The target is the bacterial ribonuclease P protein component.

Target sequence: MNFREDYGLPKNQRLLKVAEFNAVYSRGIAYHHRFFVLFVLEVAPLAKAAPLSPVDSTVRRVGIVAGKKVGGAVKRNRAKRLLREAYRLNKNKLIQGLDIVLVAKRNLPDLTFHEVEKNLLYIFKKANILKKEAAPLS

Starting binder: NDEEEFEQGLEEFGEDDMEDILADVAKGPSSGPEFKEAYAKLSGLSLEEKLRAARRYYRQYKKQGDKKKAKLWIMVGMYLERKIREAAAQ

Structure prediction before any mutation:
């Protein structure tokens, strides 16, 4: 199984520059949660002139932020790791055409990974950015 | 023009700067004394004139090679851009 190709976060799937973070911060919609804030900016729908695949996973980027109010360097690094891993393993459940910023709050480093993942998926649902999994079931 | 240089300046920062910038921008002037002092220099101006002034300060400090002050005024500009957008949505 090739986990690295399916679940990696290469540079083209990350927000790297302040201008990219600023666009999401200034123009995106904020969804507040107990443990983090989700900013979502829908970028212009990518119309492919010649689509070669029914799934295009290259049109999603994420930035992850843990400021000083989260705590010291150890806590900030843990907060970023938890959010990065939860996003990385679940990014393919999201619709395409998204630039996303996740900002950790004070108590995030106290959570287990499973708790972070559960809360992240919850806020993704509230933001209405999850793919529809199937046609209505019987 | 000051708007174009400001936008190009935003593209010069990388991931390493991003955490500090967003943490400070999210809090705004209360993030620390340097941001508070910078924002106070703009008192009495409209939000749009504050943004124009922030872009001019950025250009001035960039020309002087003062990267710390240039970064500060980038953050002030980002904060003001969101405040202007929030005001327009009311």
């Amino acid at each position: 199984m090739n986990f690295r190709e399916d679940y990696g976060l290469p540079k083209n799937q990350r927000l790297l520059k302040v201008a990219e973070f600023n666009a999401v911060y200034s123009r995106g919609i904020a969804y507040h949660h107990r443990f983090f804030v989700l900013f979502v900016l829908e970028v212009a729908p990518l119309a492919k002139a010649a689509p070669l695949s029914p799934v295009d996973s290259t049109v999603r980027r994420v930035g992850i932020v843990a400021g000083k109010k989260v705590g010291g360097a150890v806590k900030r690094n843990r907060a970023k790791r938890l959010l990065r891993e939860a996003y990385r393993l679940n990014k393919n459940k999201l619709i395409q055409g998204l630039d996303i910023v996740l900002v950790a709050k004070r108590n995030l480093p106290d959570l287990t990974f499973h708790e972070v993942e559960k809360n992240l998926l919850y806020i993704f649902k509230k933001a209405n950015i999850l793919k529809k999994e199937a046609a209505p079931l019987s | 023009n000051d708007e174009e240089e400001f936008e190009q300046g935003l593209e010069e920062f990388g991931e390493d700067d991003m955490e500090d910038i967003l943490a400070d921008v999210a809090k705004g002037p209360s993030s620390g004394p340097e941001f508070k002092e910078a924002y106070a220099k703009l008192s009495g101006l409209s939000l749009e004139e504050k943004l124009r002034a922030a872009r001019r300060y950025y250009r001035q400090y960039k020309k002087q090679g003062d990267k710390k002050k240039a970064k500060l005024w980038i953050m002030v500009g980002m904060y003001l851009e969101r405040k202007i957008r929030e005001a327009a949505a009311q």

All structures and binding outcomes here are computed predictions, not laboratory measurements.

## Design 1: M78 and R82

Does the binder lose predicted affinity with M to Y at position 78 and R to K at position 82?

Result: Yes, predicted affinity drops, so the starting binder remains the baseline. Both mutations sit in helix 5, one adding an aromatic ring and the other keeping a positive charge. Neither binder is placed reliably on the target, so contacts cannot explain the loss.

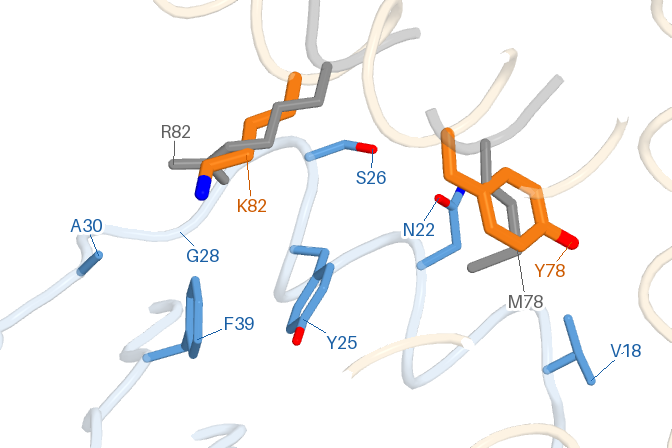
Mutations to Y78 and K82, with old side chains gray, new ones orange, and target residues, including N22, Y25 and S26, blue. Here and below, any dashes link polar atoms that lie close in one sampled model; only those that persist from model to model count as bonds in the text.

## Design 2: E15 and E19

In the model, do E to W at position 15 and E to F at position 19 tighten or loosen the complex?

Result: They loosen the modelled complex. Helix 2 trades two acids for aromatics and still has no dependable placement. The lost negative charge may matter, but neither mutation is tested alone.

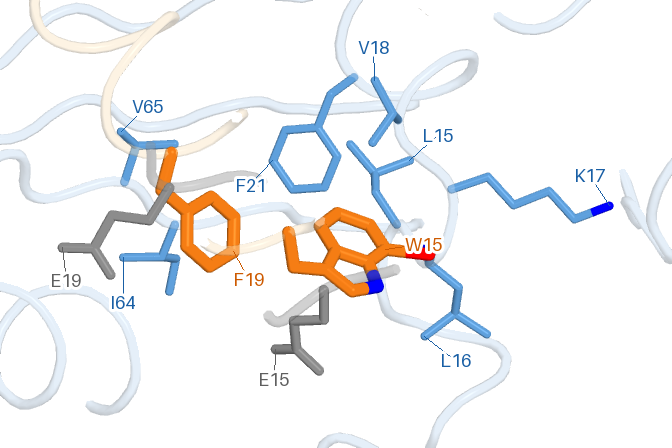
Mutations to W15 and F19, with target V18, F21 and V65.

## Design 3: A23 and R85

Do A to R at position 23 and R to M at position 85 make the binder less effective?

Result: Yes, it is predicted to bind less well. Helix 2 gains a positive charge and helix 5 loses one, but with the docking uncertain, the cause is unclear.

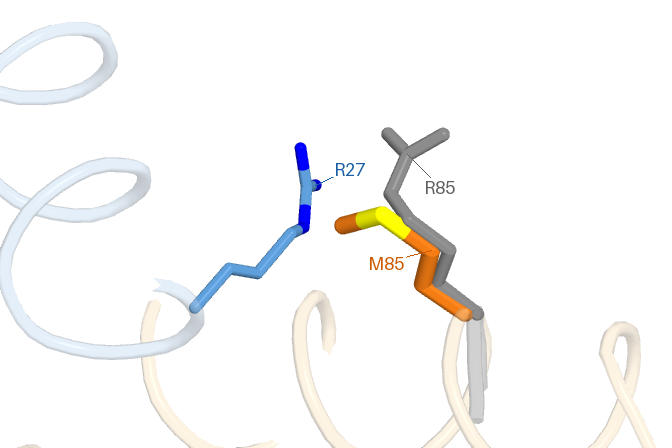
The mutation to M85, with target R27 and the old binder overlaid on the new pose.

## Design 4: M78

How does M to N at position 78 affect the bound state?

Result: The computed bound state is destabilised. A short polar amide replaces a flexible hydrophobic chain. Losing nonpolar surface could be the cost, though there are no trustworthy contacts to check.

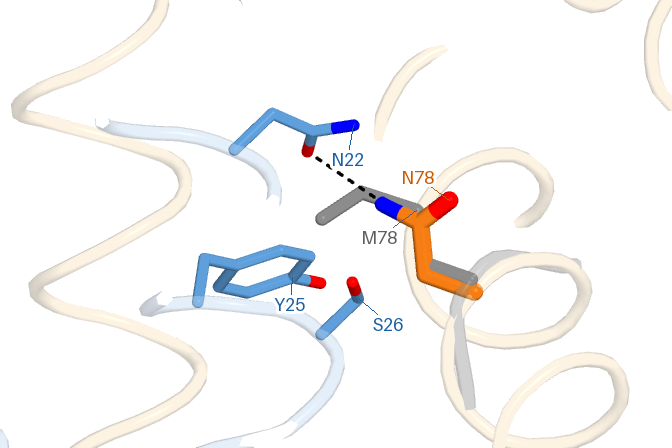
The mutation to N78, with target N22, Y25 and S26 and the old binder overlaid on the new pose.

## Design 5: L10 and R82

Up, down or flat: where does predicted binding go with L to V at position 10 and R to L at position 82?

Result: Down. A helix 1 side chain shrinks and helix 5 loses a charge. The binding geometry stays unresolved, and the two effects cannot be separated.

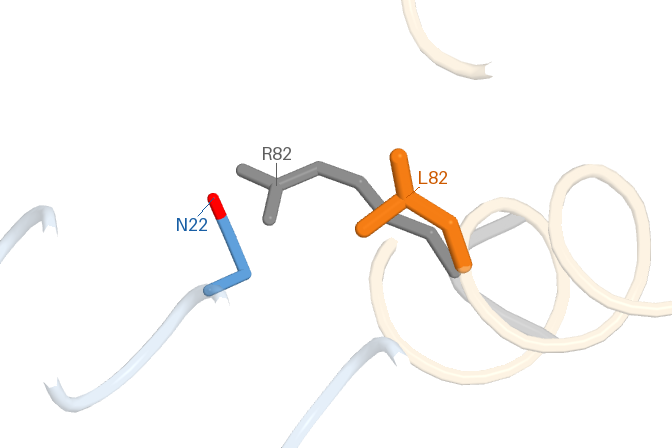
The mutation to L82, with target N22 and the old binder overlaid on the new pose.

## Design 6: L22

Does binding survive L to K at position 22 intact?

Result: No, predicted binding weakens. This part of helix 2 may need a hydrophobic side chain, although neither version docks clearly enough to show why.

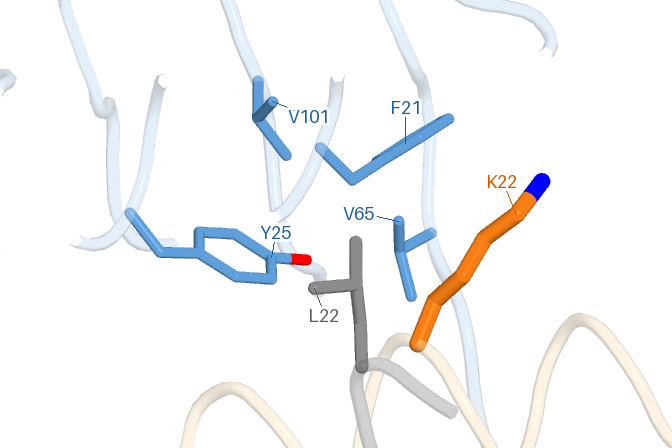
The mutation to K22, with target F21, Y25 and V65.

## Design 7: G77

Does G to M at position 77 cost affinity?

Result: Yes, computed affinity falls. Methionine might crowd a spot in helix 5 where glycine fits, but the interface remains too uncertain to offer evidence.

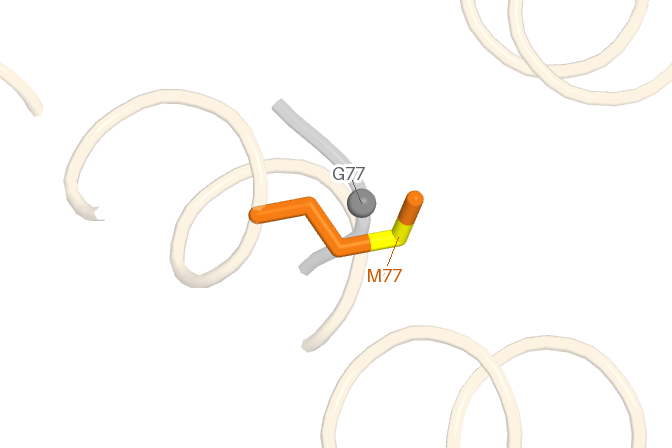
The mutation to M77, with no target residue close enough to draw.

## Design 8: M78

Does M to E at position 78 tighten or loosen the modelled complex?

Result: It loosens it, again without a reliable placement. Like asparagine, glutamate may be too polar for this position. The baseline is still the starting binder.

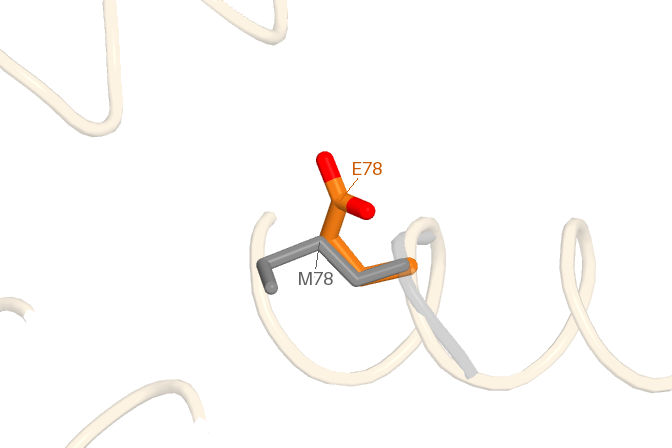
The mutation to E78, with the old binder overlaid on the new pose and no target residue nearby.

## Design 9: A23 and V25

Do A to L at position 23 and V to L at position 25 make the binder less effective?

Result: No, it is predicted to be far more effective, and becomes the baseline. The binder now adopts a well-defined position. Its L23 rests against target G67, K69 and V103, while its L25 meets target Y25. The larger leucines plausibly give helix 2 enough hydrophobic surface to settle, though the credit belongs to the pair.

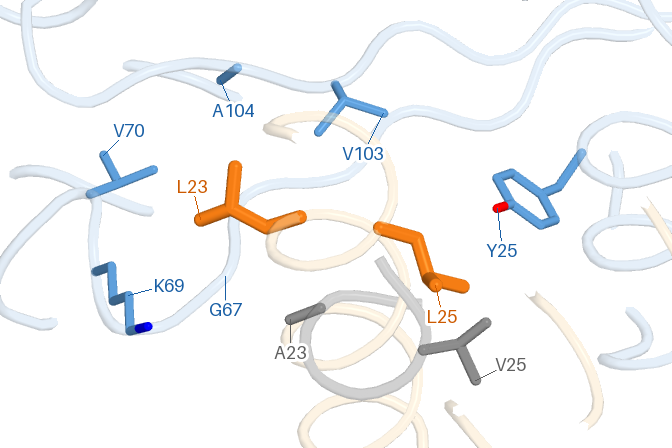
Mutations to L23 and L25, with target Y25, G67, K69 and V103.

## Design 10: F13

What does F to M at position 13 do to the bound state?

Result: The modelled bound state is greatly stabilised, and M13 is kept. This loop residue only grazes target V18 before and after, so its own contacts explain little. Elsewhere, binder E19 gains a hydrogen bond to the target's A66 backbone, while binder E11 loses one to the target's A19 backbone. Flexible methionine may let the binder reseat.

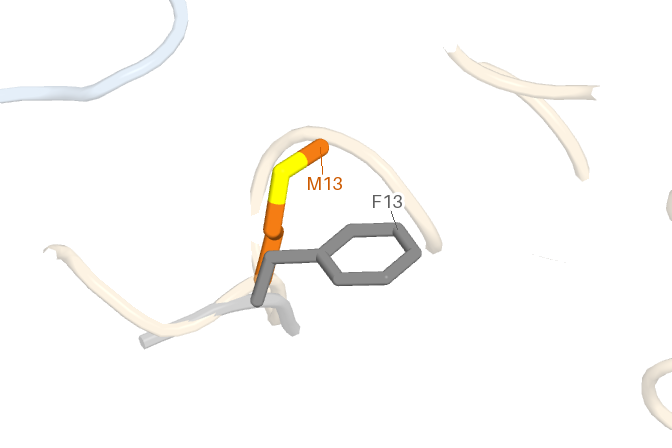
The mutation to M13, with no target residue close enough to draw.

## Design 11: K27

Up, down or flat: how does K to L at position 27 move predicted binding?

Result: Up, and L27 joins the baseline. The old helix 2 lysine merely brushes target K69, whereas leucine lies against target K105. The swap probably removes repulsion between positive charges and uses the hydrocarbon stretch of the target's lysine for packing.

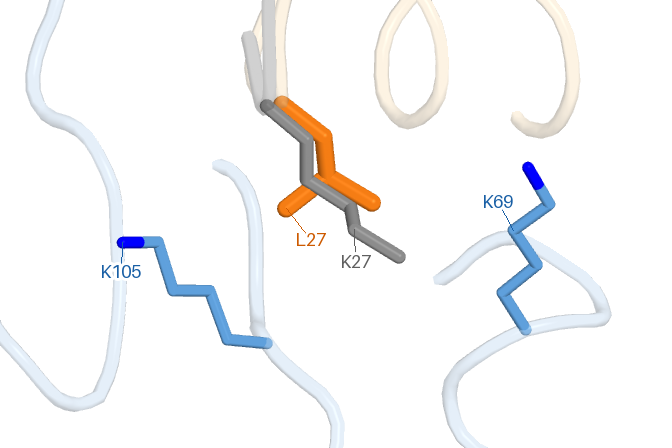
The mutation to L27, with target K69 and K105.

## Design 12: R85

Does binding survive R to N at position 85 intact?

Result: Yes, and it is predicted to improve, so N85 is carried forward. Arginine sits against target R27, pairing like charges. Neutral asparagine instead hydrogen-bonds to the backbone of target S26, and likely relieves that repulsion. Binder L10 also gains contact with target V18.

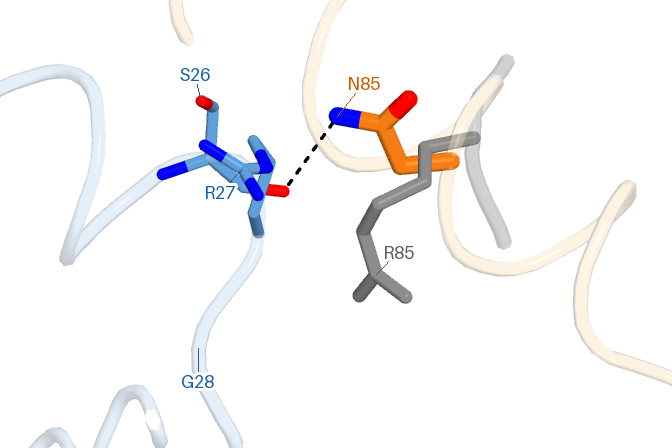
The mutation to N85, with target S26, R27 and G28.

## Design 13: M78

Does the binder lose affinity with M to I at position 78?

Result: Yes, predicted affinity falls sharply, and M78 stays. Methionine nestles against target N22 and Y25, while isoleucine only skims N22. Both are hydrophobic, which suggests that shape matters: the shorter, branched side chain seems unable to reach the tyrosine.

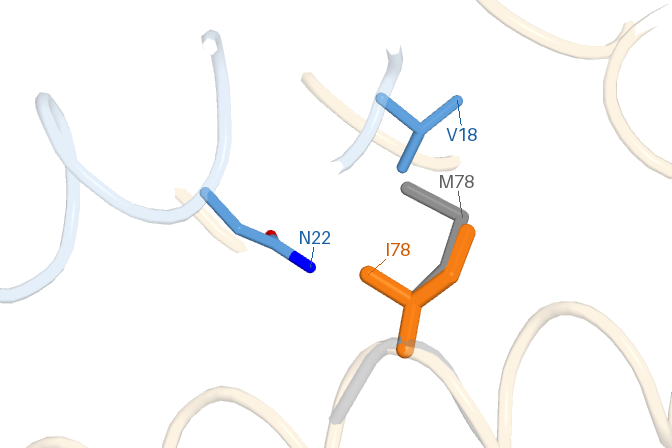
The mutation to I78, with target V18 and N22 and the old binder overlaid on the new pose.

## Design 14: E19

Does E to D at position 19 tighten or loosen the complex?

Result: Neither; the modelled complex is about as stable, and the baseline keeps E19. Both acids touch target V65, hydrogen-bond to the A66 backbone and form a salt bridge with K80, so either length apparently serves. Aspartate adds packing against target A66, while binder M18 loses contact with target F21.

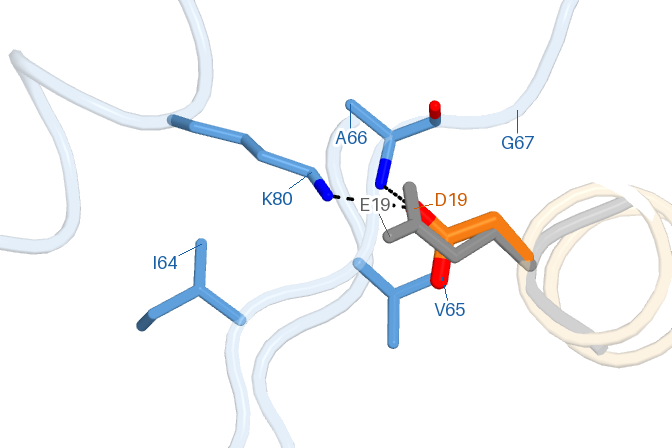
The mutation to D19, with target V65, A66 and K80.

## Design 15: L10

Does L to M at position 10 make the binder less effective?

Result: No, it is predicted to be about equally effective, and L10 stays. Leucine's packing against target V18 gives way to glancing contacts with V18 and N22. Binder E11 regains its hydrogen bond to target A19 while binder M18 loses contact with target F21, changes that may cancel.

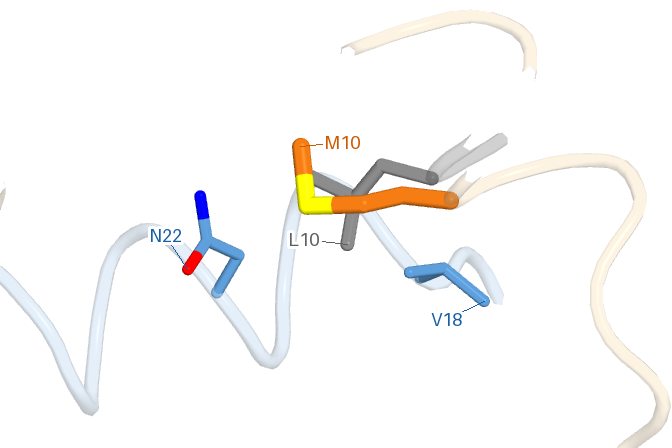
The mutation to M10, with target V18 and N22.

## Design 16: L23

How would you characterise the impact of L to V at position 23 on the bound state?

Result: The computed bound state is destabilised, so L23 remains. Valine still meets target G67, K69 and V103, but binder E19 loses its hydrogen bond to the target's A66 backbone. A shorter side chain that is less comfortable in helices may alter how helix 2 sits.

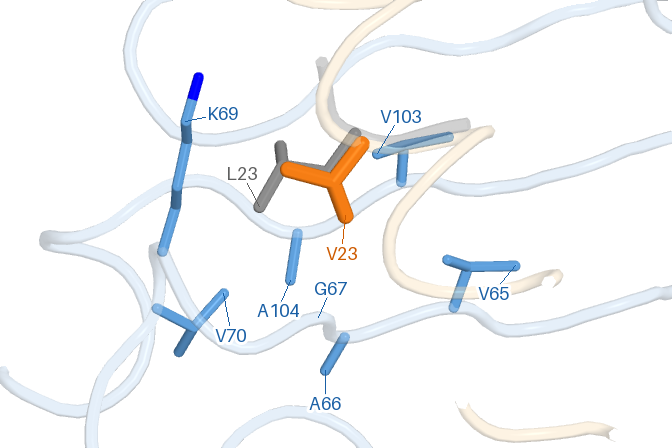
The mutation to V23, with target A66, G67, K69 and V103.

## What this target wants

The best binder overall is design 12, predicted to bind far better than the start. It carries M13, L23, L25, L27 and N85.

Final sequence: NDEEEFEQGLEEMGEDDMEDILLDLALGPSSGPEFKEAYAKLSGLSLEEKLRAARRYYRQYKKQGDKKKAKLWIMVGMYLERKINEAAAQ

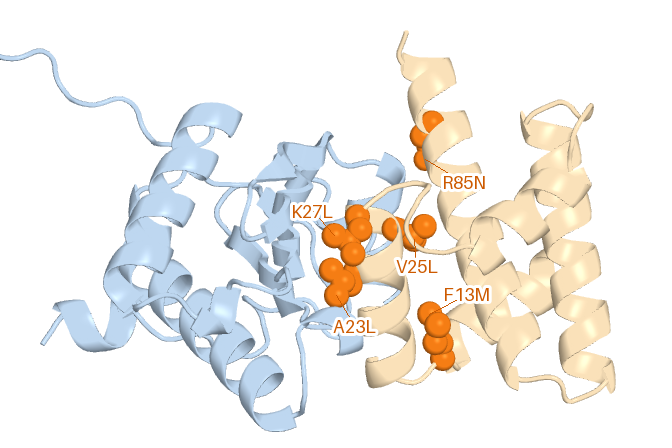
The final complex, with the target pale blue, the binder pale orange and side chains that differ from the start as orange spheres.

The predictions favor a hydrophobic face on helix 2. Binder M18, L22 and L25 together cover target V18, F21, Y25 and V65, with L10 assisting from helix 1. The binder's small A26 fits against target V37, F39 and V103. Leucine is preferred over valine at position 23 and over lysine at 27.

Acids beside that face match the target's lysines. Binder position 19, as glutamate or aspartate, pairs with K80, while D20 pairs with K68 and D24 with K69. In the preceding loop, methionine is strongly favored over phenylalanine at 13, apparently indirectly.

On helix 5, the predictions favor methionine at 78 over every replacement tried, with polar residues nearby. Binder E81 hydrogen-bonds to target N22, while binder R82 and N85 bond to the target backbone at Y25, G28 and S26.

The results argue against placing positive charge at binder positions 22, 27 or 85, and against assuming that one hydrophobic residue can stand in for another at 23 or 78.